A tryptophan on a helix near the C-terminus offers a broad aromatic face at this site on the target, a Ferritin/DPS domain-containing protein from Rhodovibrio. All structures and binding effects described here are computed, not measured.

Target sequence: MTVITQLDTASGLDTAGNEDPGAQVAQALSRVAGEAAVVRLKIQALRWQYAGLQRRALEDLLIEREGELSRLLNTAAVRLRTLGYTVPIGLTGDRANSSISLEAVDGDHDAQVRSLCDDIGHLIASCRTTHAIAQTIDARTADRLAEQIRTLEKSVWMLSAQASHD

Starting binder sequence: LYENKADLDEARKIFALINKLPGLSEFFEDSKDYQRFMDLAYDVKVGLSRGEDFEEKLKEVLDEYRKVKKKVEKKEKEEQ

Backbone model:
């Protein structure tokens, strides 16, 4: 994660045995924000490709999922600002430090949907890490993340059902 | 009533249908109905594994499943 504000400083200090849970939560939230932003862009790209009557259920699911990711990004951004950190989204947050690839996935639409589900799975893992860190020091963030993790898990399940297995 | 094993066994058939038939959405009049069905099915699936209260959702999703199953079976017969 190359989030550019206090996290660079915290990363340098953290290697010396840092026990600052607030900086750890902010680091984790920055990763969630960056990953959510990347997944949103990928959903938008798929929506443009699937516009049309024959993929209507998938298109509608993608619209709803984009909204969910906007809300997750907002949750992370608001909490970062509340904790006194800059939100990294506009410059570097979605590019270099995500476990989610920015590269286009070759293949048919089912392969692209499965790749999106994998990306959301990585985002869910990041949310779970953030939730675990936040539980003892930021209960409001932890509660919101728990609900959003459940929503994302449901989203992966619904999207997966749209991909052919035949 | 405290334990509805027949309904739970039928619920597992919902999950099997969902996994078997990626085109299941075609049997719903619009995507809102499909998404409601999938939403209820997911909540039942999670409720079974986590011990959460899902009984009312189970009744609703089973009602929808039975309607959809009839449509799927009718289409399968017409394709024979």
């Amino acid at each position: 994660m190359t989030v550019i504000t206090q996290l660079d400083t915290a990363s340098g200090l953290d290697t010396a045995g840092n026990e600052d849970p607030g900086a750890q939560v902010a680091q984790a939230l920055s990763r969630v924000a960056g990953e959510a932003a990347v997944v949103r862009l990928k959903i938008q790209a798929l929506r443009w490709q699937y516009a049309g009557l024959q993929r209507r259920a998938l298109e509608d699911l993608l619209i709803e999922r984009e909204g969910e990711l906007s809300r997750l990004l907002n949750t992370a951004a608001v909490r970062l600002r509340t904790l006194g950190y800059t939100v990294p989204i506009g410059l570097t947050g979605d590019r270099a430090n995500s476990s989610i690839s920015l590269e286009a996935v070759d293949g048919d639409h089912d392969a692209q949907v499965r790749s999106l589900c994998d990306d959301i799975g990585h985002l869910i893992a990041s949310c779970r890490t953030t939730h675990a860190i936040a539980q003892t020091i930021d209960a409001r963030t932890a509660d919101r993340l728990a609900e959003q993790i459940r929503t994302l898990e449901k989203s992966v399940w619904m999207l997966s059902a749209q991909a052919s297995h035949d | 009533l405290y334990e509805n094993k027949a309904d739970l066994d039928e619920a597992r058939k919902i999950f099997a249908l969902i996994n078997k038939l990626p085109g299941l959405s075609e049997f719903f009049e619009d995507s809102k109905d499909y998404q409601r069905f999938m939403d209820l099915a997911y909540d039942v699936k999670v409720g079974l594994s986590r011990g959460e209260d899902f009984e009312e959702k189970l009744k609703e999703v089973l009602d929808e499943y039975r309607k959809v199953k009839k449509k799927v079976e009718k289409k399968e017969k017409e394709e024979q």

The 80-residue minibinder meets that tryptophan, Trp157, with its first two helices. The site also includes the target's Lys154 and Met158, and a second stretch from Gln54 to Glu64. Each candidate carries replacements made in the reference, the best binder so far.

The first candidate changes Ile18 to Trp in helix 1 and Met38 to Phe in helix 2. Both original residues lie against the target's Trp157, and Met38 also touches its Met158. The calculation strongly disfavors the pair and finds no reliable pose. Rigid rings may crowd a space that aliphatic chains fit.

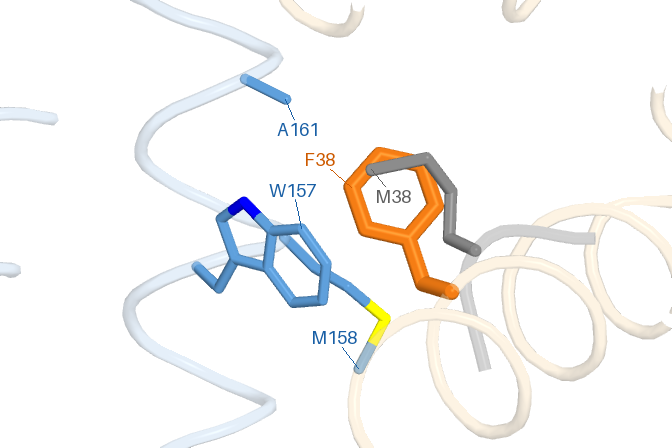
Met38 to Phe beside the target's Trp157, Met158 and Ala161, with the old side chain gray, the new one orange and target residues blue. Only one of the repeated predictions is pictured each time, with dashes for its possible hydrogen bonds; the text counts only contacts that most of the models share.

Next come Ile18 to Glu, Lys20 to Ala and Tyr34 to Val. Ile18 rests on the target's Trp157, Lys20 has no lasting partner, and Tyr34 hydrogen-bonds to the target's Gln162. Predicted binding is far weaker, with no dependable placement. A charge against the tryptophan and the missing hydroxyl are both plausible causes.

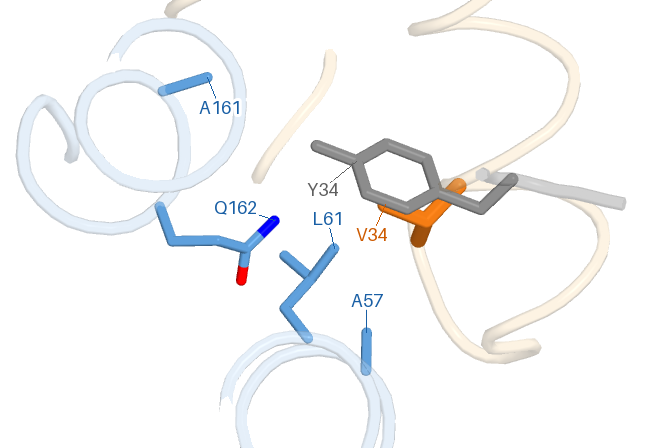
Tyr34 to Val near the target's Ala57, Leu61, Ala161 and Gln162.

Another candidate pairs Ser25 to Leu, in the loop after helix 1, with Gln35 to Asn in helix 2. Ser25 grazes the target's Ala57 and Gln162, while Gln35 leans on its Leu61. This binder is predicted to bind more weakly. Leu25 reaches the target's Ala57 and Leu58, and Asn35 touches its Met158 and hydrogen-bonds to its Glu64. However, Ser31 loses the target's Asp60 and Ala41 loses its Trp157, which may outweigh the gains.

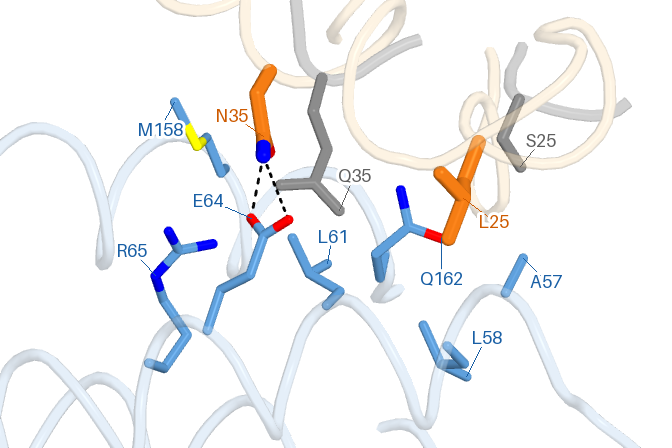
Gln35 to Asn and Ser25 to Leu with the target's Ala57, Leu58, Leu61, Glu64 and Met158.

Ser31 to Met and Lys45 to Tyr both fall in helix 2. The serine hydrogen-bonds to the target's Asp60, and the lysine lies along its Trp157. The result is strongly disfavored by the calculation, and its pose is uncertain. Methionine cannot replace the hydroxyl's bond, though the tyrosine could also be responsible.

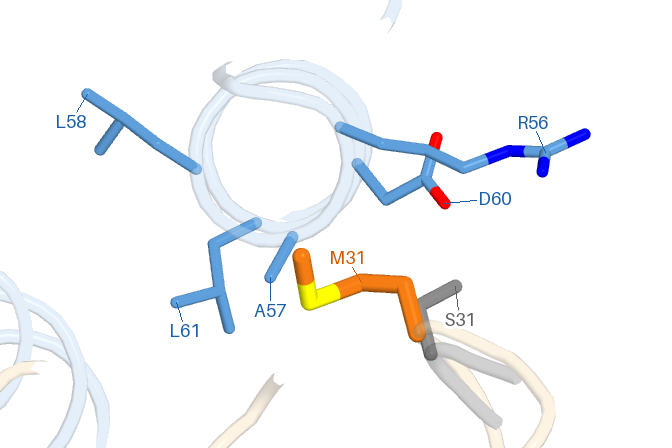
Ser31 to Met, laid onto the reference pose, near the target's Arg56, Ala57 and Asp60.

Pro22 to Trp alters a loop residue touching the target's Ser164, and Tyr34 to Leu alters the partner of its Gln162. Much weaker binding is predicted, without a trustworthy pose. Leucine, like valine, lacks the tyrosine's hydroxyl, and losing proline may loosen the loop.

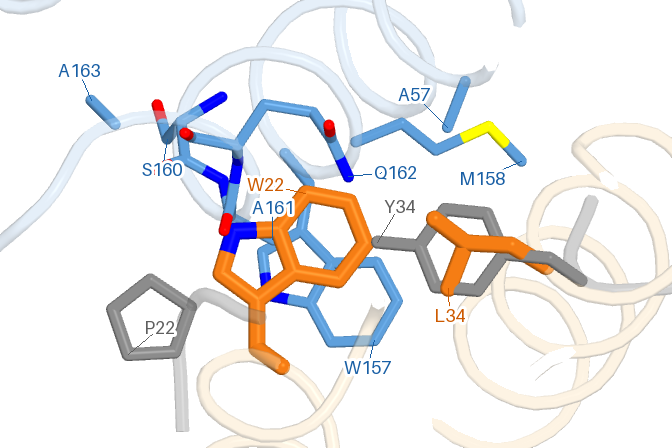
Pro22 to Trp and Tyr34 to Leu, laid onto the reference pose, near the target's Ala161, Gln162 and Ala163.

Pro22 to Leu is then combined with Gln35 to Asn, at the positions that meet the target's Ser164 and Leu61 respectively. The calculation disfavors this candidate heavily and cannot place it reliably. Asn35 still allowed a pose alongside Leu25, so suspicion falls on the loss of proline's backbone constraint.

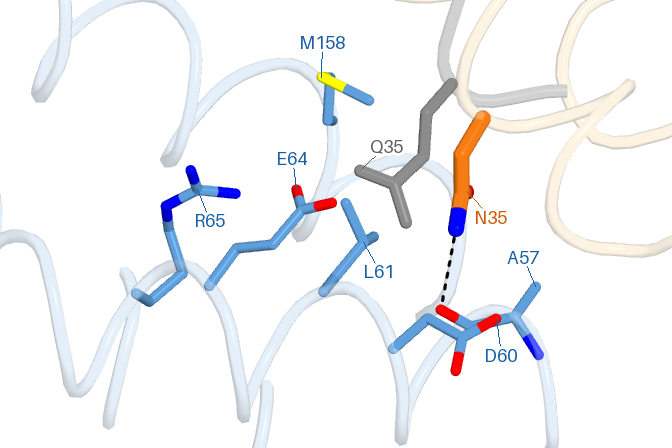
Gln35 to Asn beside the target's Asp60, Leu61, Glu64 and Met158.

Gln35 to Ile comes with Arg50 to Tyr. Gln35 touches the target's Leu61, and Arg50, further along helix 2, sits near the like charge of its Arg150. The candidate is predicted to bind more tightly and becomes the reference. Ile35 nestles among the target's Asp60, Leu61, Glu64 and Met158, while Tyr50 has no regular partner. Ser31 and Tyr34 also gain contact with the target's Ala57. Better nonpolar packing, relief of repulsion or both could account for the gain.

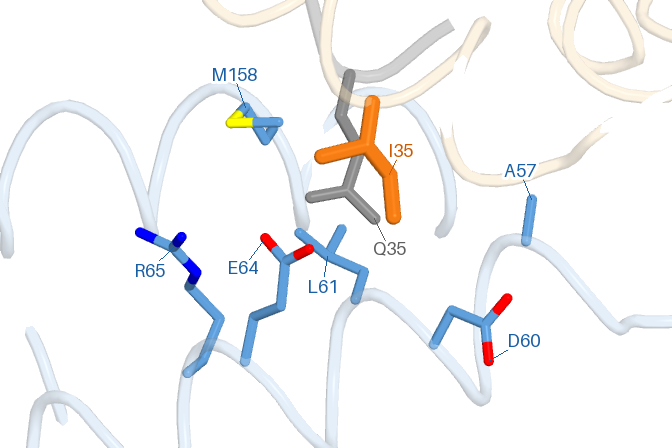
Gln35 to Ile among the target's Asp60, Leu61, Glu64 and Met158.

Ser25 to Gly and Ser31 to Thr follow. Ser25 only brushes the target, whereas Ser31 touches its Arg56 and Ala57 and hydrogen-bonds to its Asp60. The calculation favors the pair, and both are carried forward. Thr31 keeps the bond and adds packing against Asp60, and Gly25 stays at the margin. Pro22 gains the target's Gln162 and Ala163, although Ile35 loses its Leu61. Glycine may let the loop settle closer.

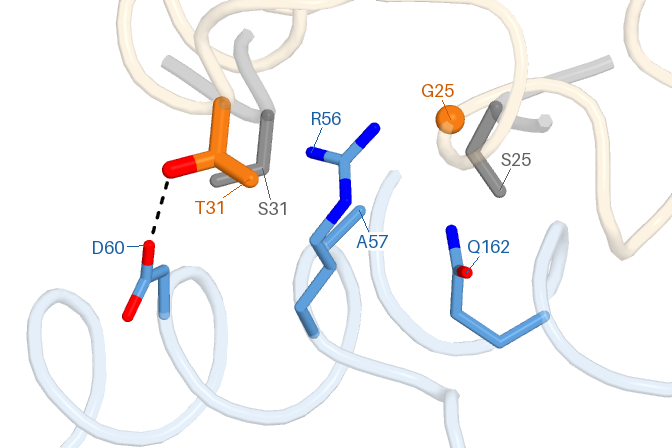
Ser31 to Thr and Ser25 to Gly with the target's Arg56, Ala57, Asp60 and Gln162.

The next candidate makes Glu26 to Met, Ile35 to Tyr and Asp39 to Asn. In the loop, Glu26 touches the target's Arg55 and hydrogen-bonds to the backbone of its Arg56 and Ala57. Ile35 contacts the target's Asp60, and Asp39 forms a salt bridge with its Lys154. This version is predicted to bind far more weakly. Met26 has no stable contact, Tyr35 lies on the target's Leu61 and Met158, and Asn39 trades the salt bridge for a hydrogen bond. Removing acids that face basic residues probably hurts, and the bulky tyrosine may contribute.

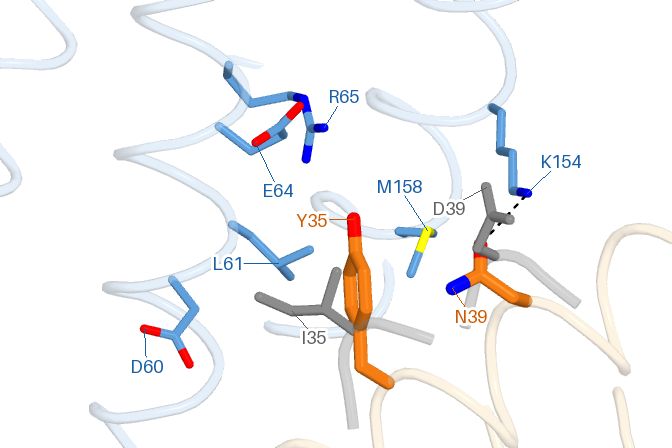
Ile35 to Tyr and Asp39 to Asn near the target's Leu61, Lys154 and Met158.

Asn19 to Ile changes a helix 1 residue with no consistent contact, and Gly25 to Leu changes one that skims the target's Ala57. Together they are disfavored by the calculation. Ile19 reaches the target's Trp157, and Leu25 meets its Ala57, Leu58 and Gln162. But the pose shifts, taking Ile18 off the tryptophan and Pro22 off the target's tail. As with the earlier Leu25, new contacts seem to displace established ones.

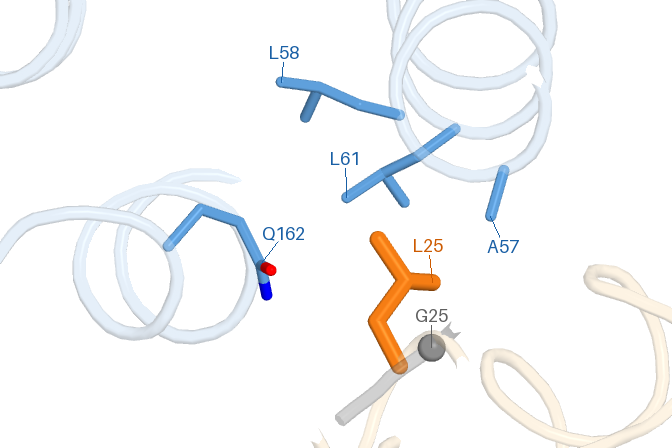
Gly25 to Leu beside the target's Ala57, Leu58, Leu61 and Gln162.

Glu29 to Ser, at a loop position without a steady partner, accompanies Met38 to Glu, at the contact with the target's Trp157 and Met158. Predicted binding weakens sharply, and no convincing pose emerges. Burying a carboxylate against these nonpolar side chains is the likelier cause.

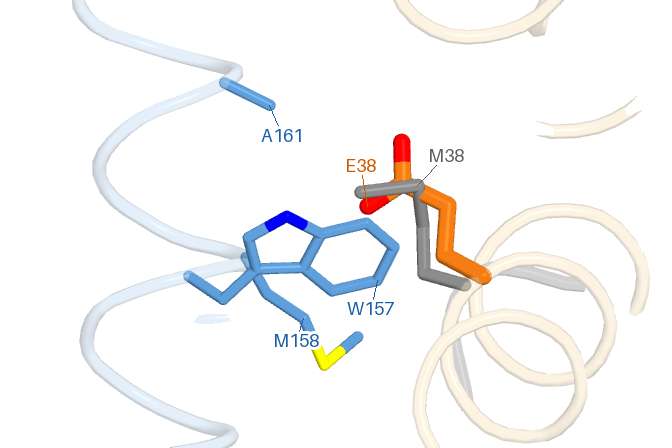
Met38 to Glu facing the target's Trp157, Met158 and Ala161.

In Phe28 to Glu with Asp39 to Glu, the loop's phenylalanine has no persistent target contact, while the aspartate pairs with the target's Lys154. The calculation rates this candidate far below the reference and leaves its placement unresolved. Position 39 keeps its charge, so its extra length may matter, or Phe28 may support the binder's own fold.

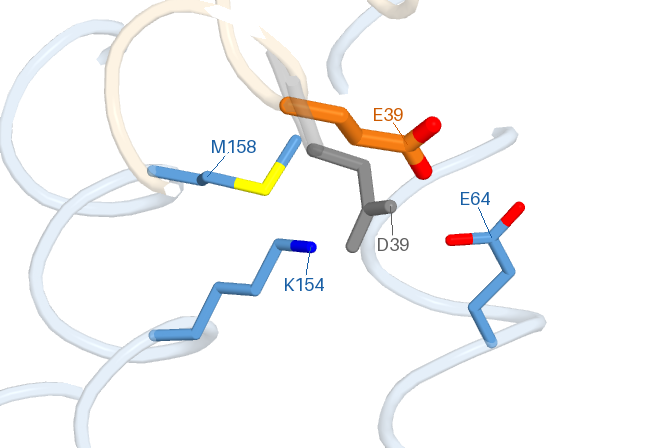
Asp39 to Glu near the target's Glu64, Lys154 and Met158.

Gly23 to Thr, Thr31 to Ser and Glu55 to Ser are tried together. Gly23 grazes the target's Arg55, Thr31 touches its Arg56 and Ala57 and bonds to its Asp60, and the binder's Glu55, in helix 3, has no regular contact. Tighter binding is predicted, making this the new reference. Thr23 stays peripheral, Ser55 stays uninvolved, and Ser31 keeps the bond to Asp60. Glu26 gains a salt bridge with the target's Arg55 and a hydrogen bond to the backbone of its Leu58, while Asp43 loses a salt bridge with its Lys154. A better-seated loop may explain the gain, but no single replacement can be credited.

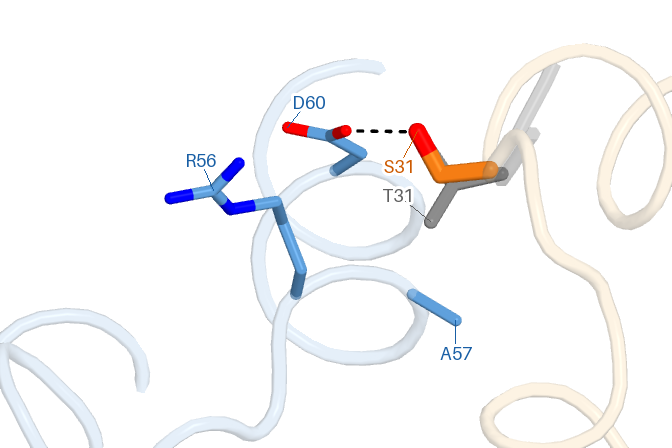
Thr31 to Ser beside the target's Arg56, Ala57 and Asp60.

Phe15 to His alters a helix 1 residue at the edge of the target's Trp157. With it, Glu26 to Asp shortens the acid that engages the target's Arg55 and nearby backbone. Predicted binding is essentially unchanged, so the reference stands. His15 remains marginal, and Asp26 keeps the salt bridge but loses the backbone bonds. This suggests that the charge matters more than those bonds.

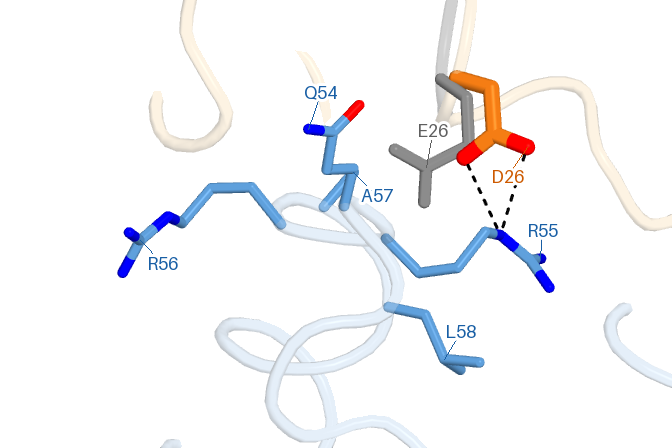
Glu26 to Asp with the target's Arg55, Arg56, Ala57 and Leu58.

Tyr42 to Trp enlarges a helix 2 ring lying on the target's Lys154 and Trp157, and Asp63 to Glu changes a helix 3 residue with no steady contact. The calculation has no clear preference, and neither is kept. Trp42 holds the same partners and adds the target's Glu153, while Glu63 stays uninvolved. Either ring appears to cover this surface adequately.

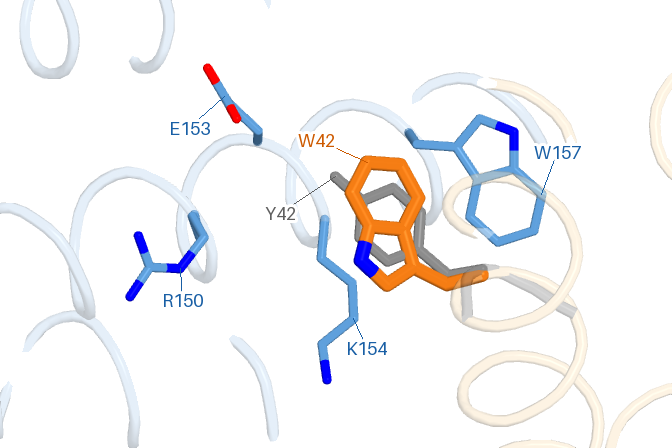
Tyr42 to Trp against the target's Glu153, Lys154 and Trp157.

The best design overall carries Gly23 to Thr, Ser25 to Gly, Gln35 to Ile, Arg50 to Tyr and Glu55 to Ser. It is predicted to bind far more tightly than the start, with a confidently modelled interface.

Final binder sequence: LYENKADLDEARKIFALINKLPTLGEFFEDSKDYIRFMDLAYDVKVGLSYGEDFSEKLKEVLDEYRKVKKKVEKKEKEEQ

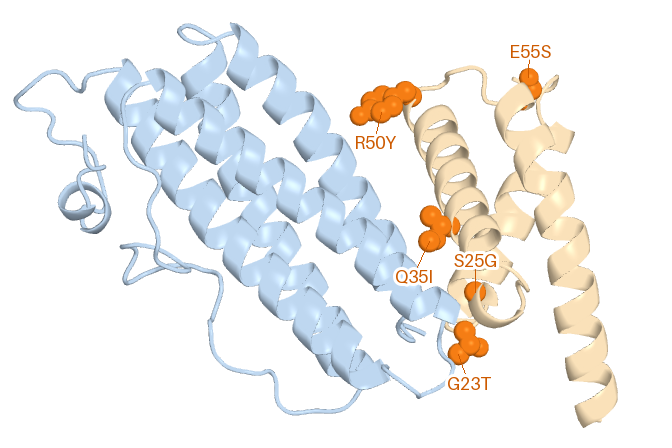
The whole final complex, with the target pale blue, the binder pale orange and side chains that differ from the start as orange spheres.

The predictions favor a nonpolar cradle for the target's Trp157, built from the binder's Ile18, Met38, Ala41, the chain of Lys45, and Tyr or Trp at 42. They also favor Ile35 by the target's Leu61, Ser or Thr at 31 for its Asp60, and Tyr34 and Pro22 by its Gln162. Acids suit the target's basic residues, with Glu or Asp at binder position 26 for Arg55 and Asp39 for Lys154. A neutral residue at 50 avoids like charges near the target's Arg150.

Disfavored candidates put acids or large rings at binder positions 18 and 38, place leucine at 25, or replace Pro22, Tyr34 or Asp39. Because every replacement came with others, these preferences are inferences from combinations.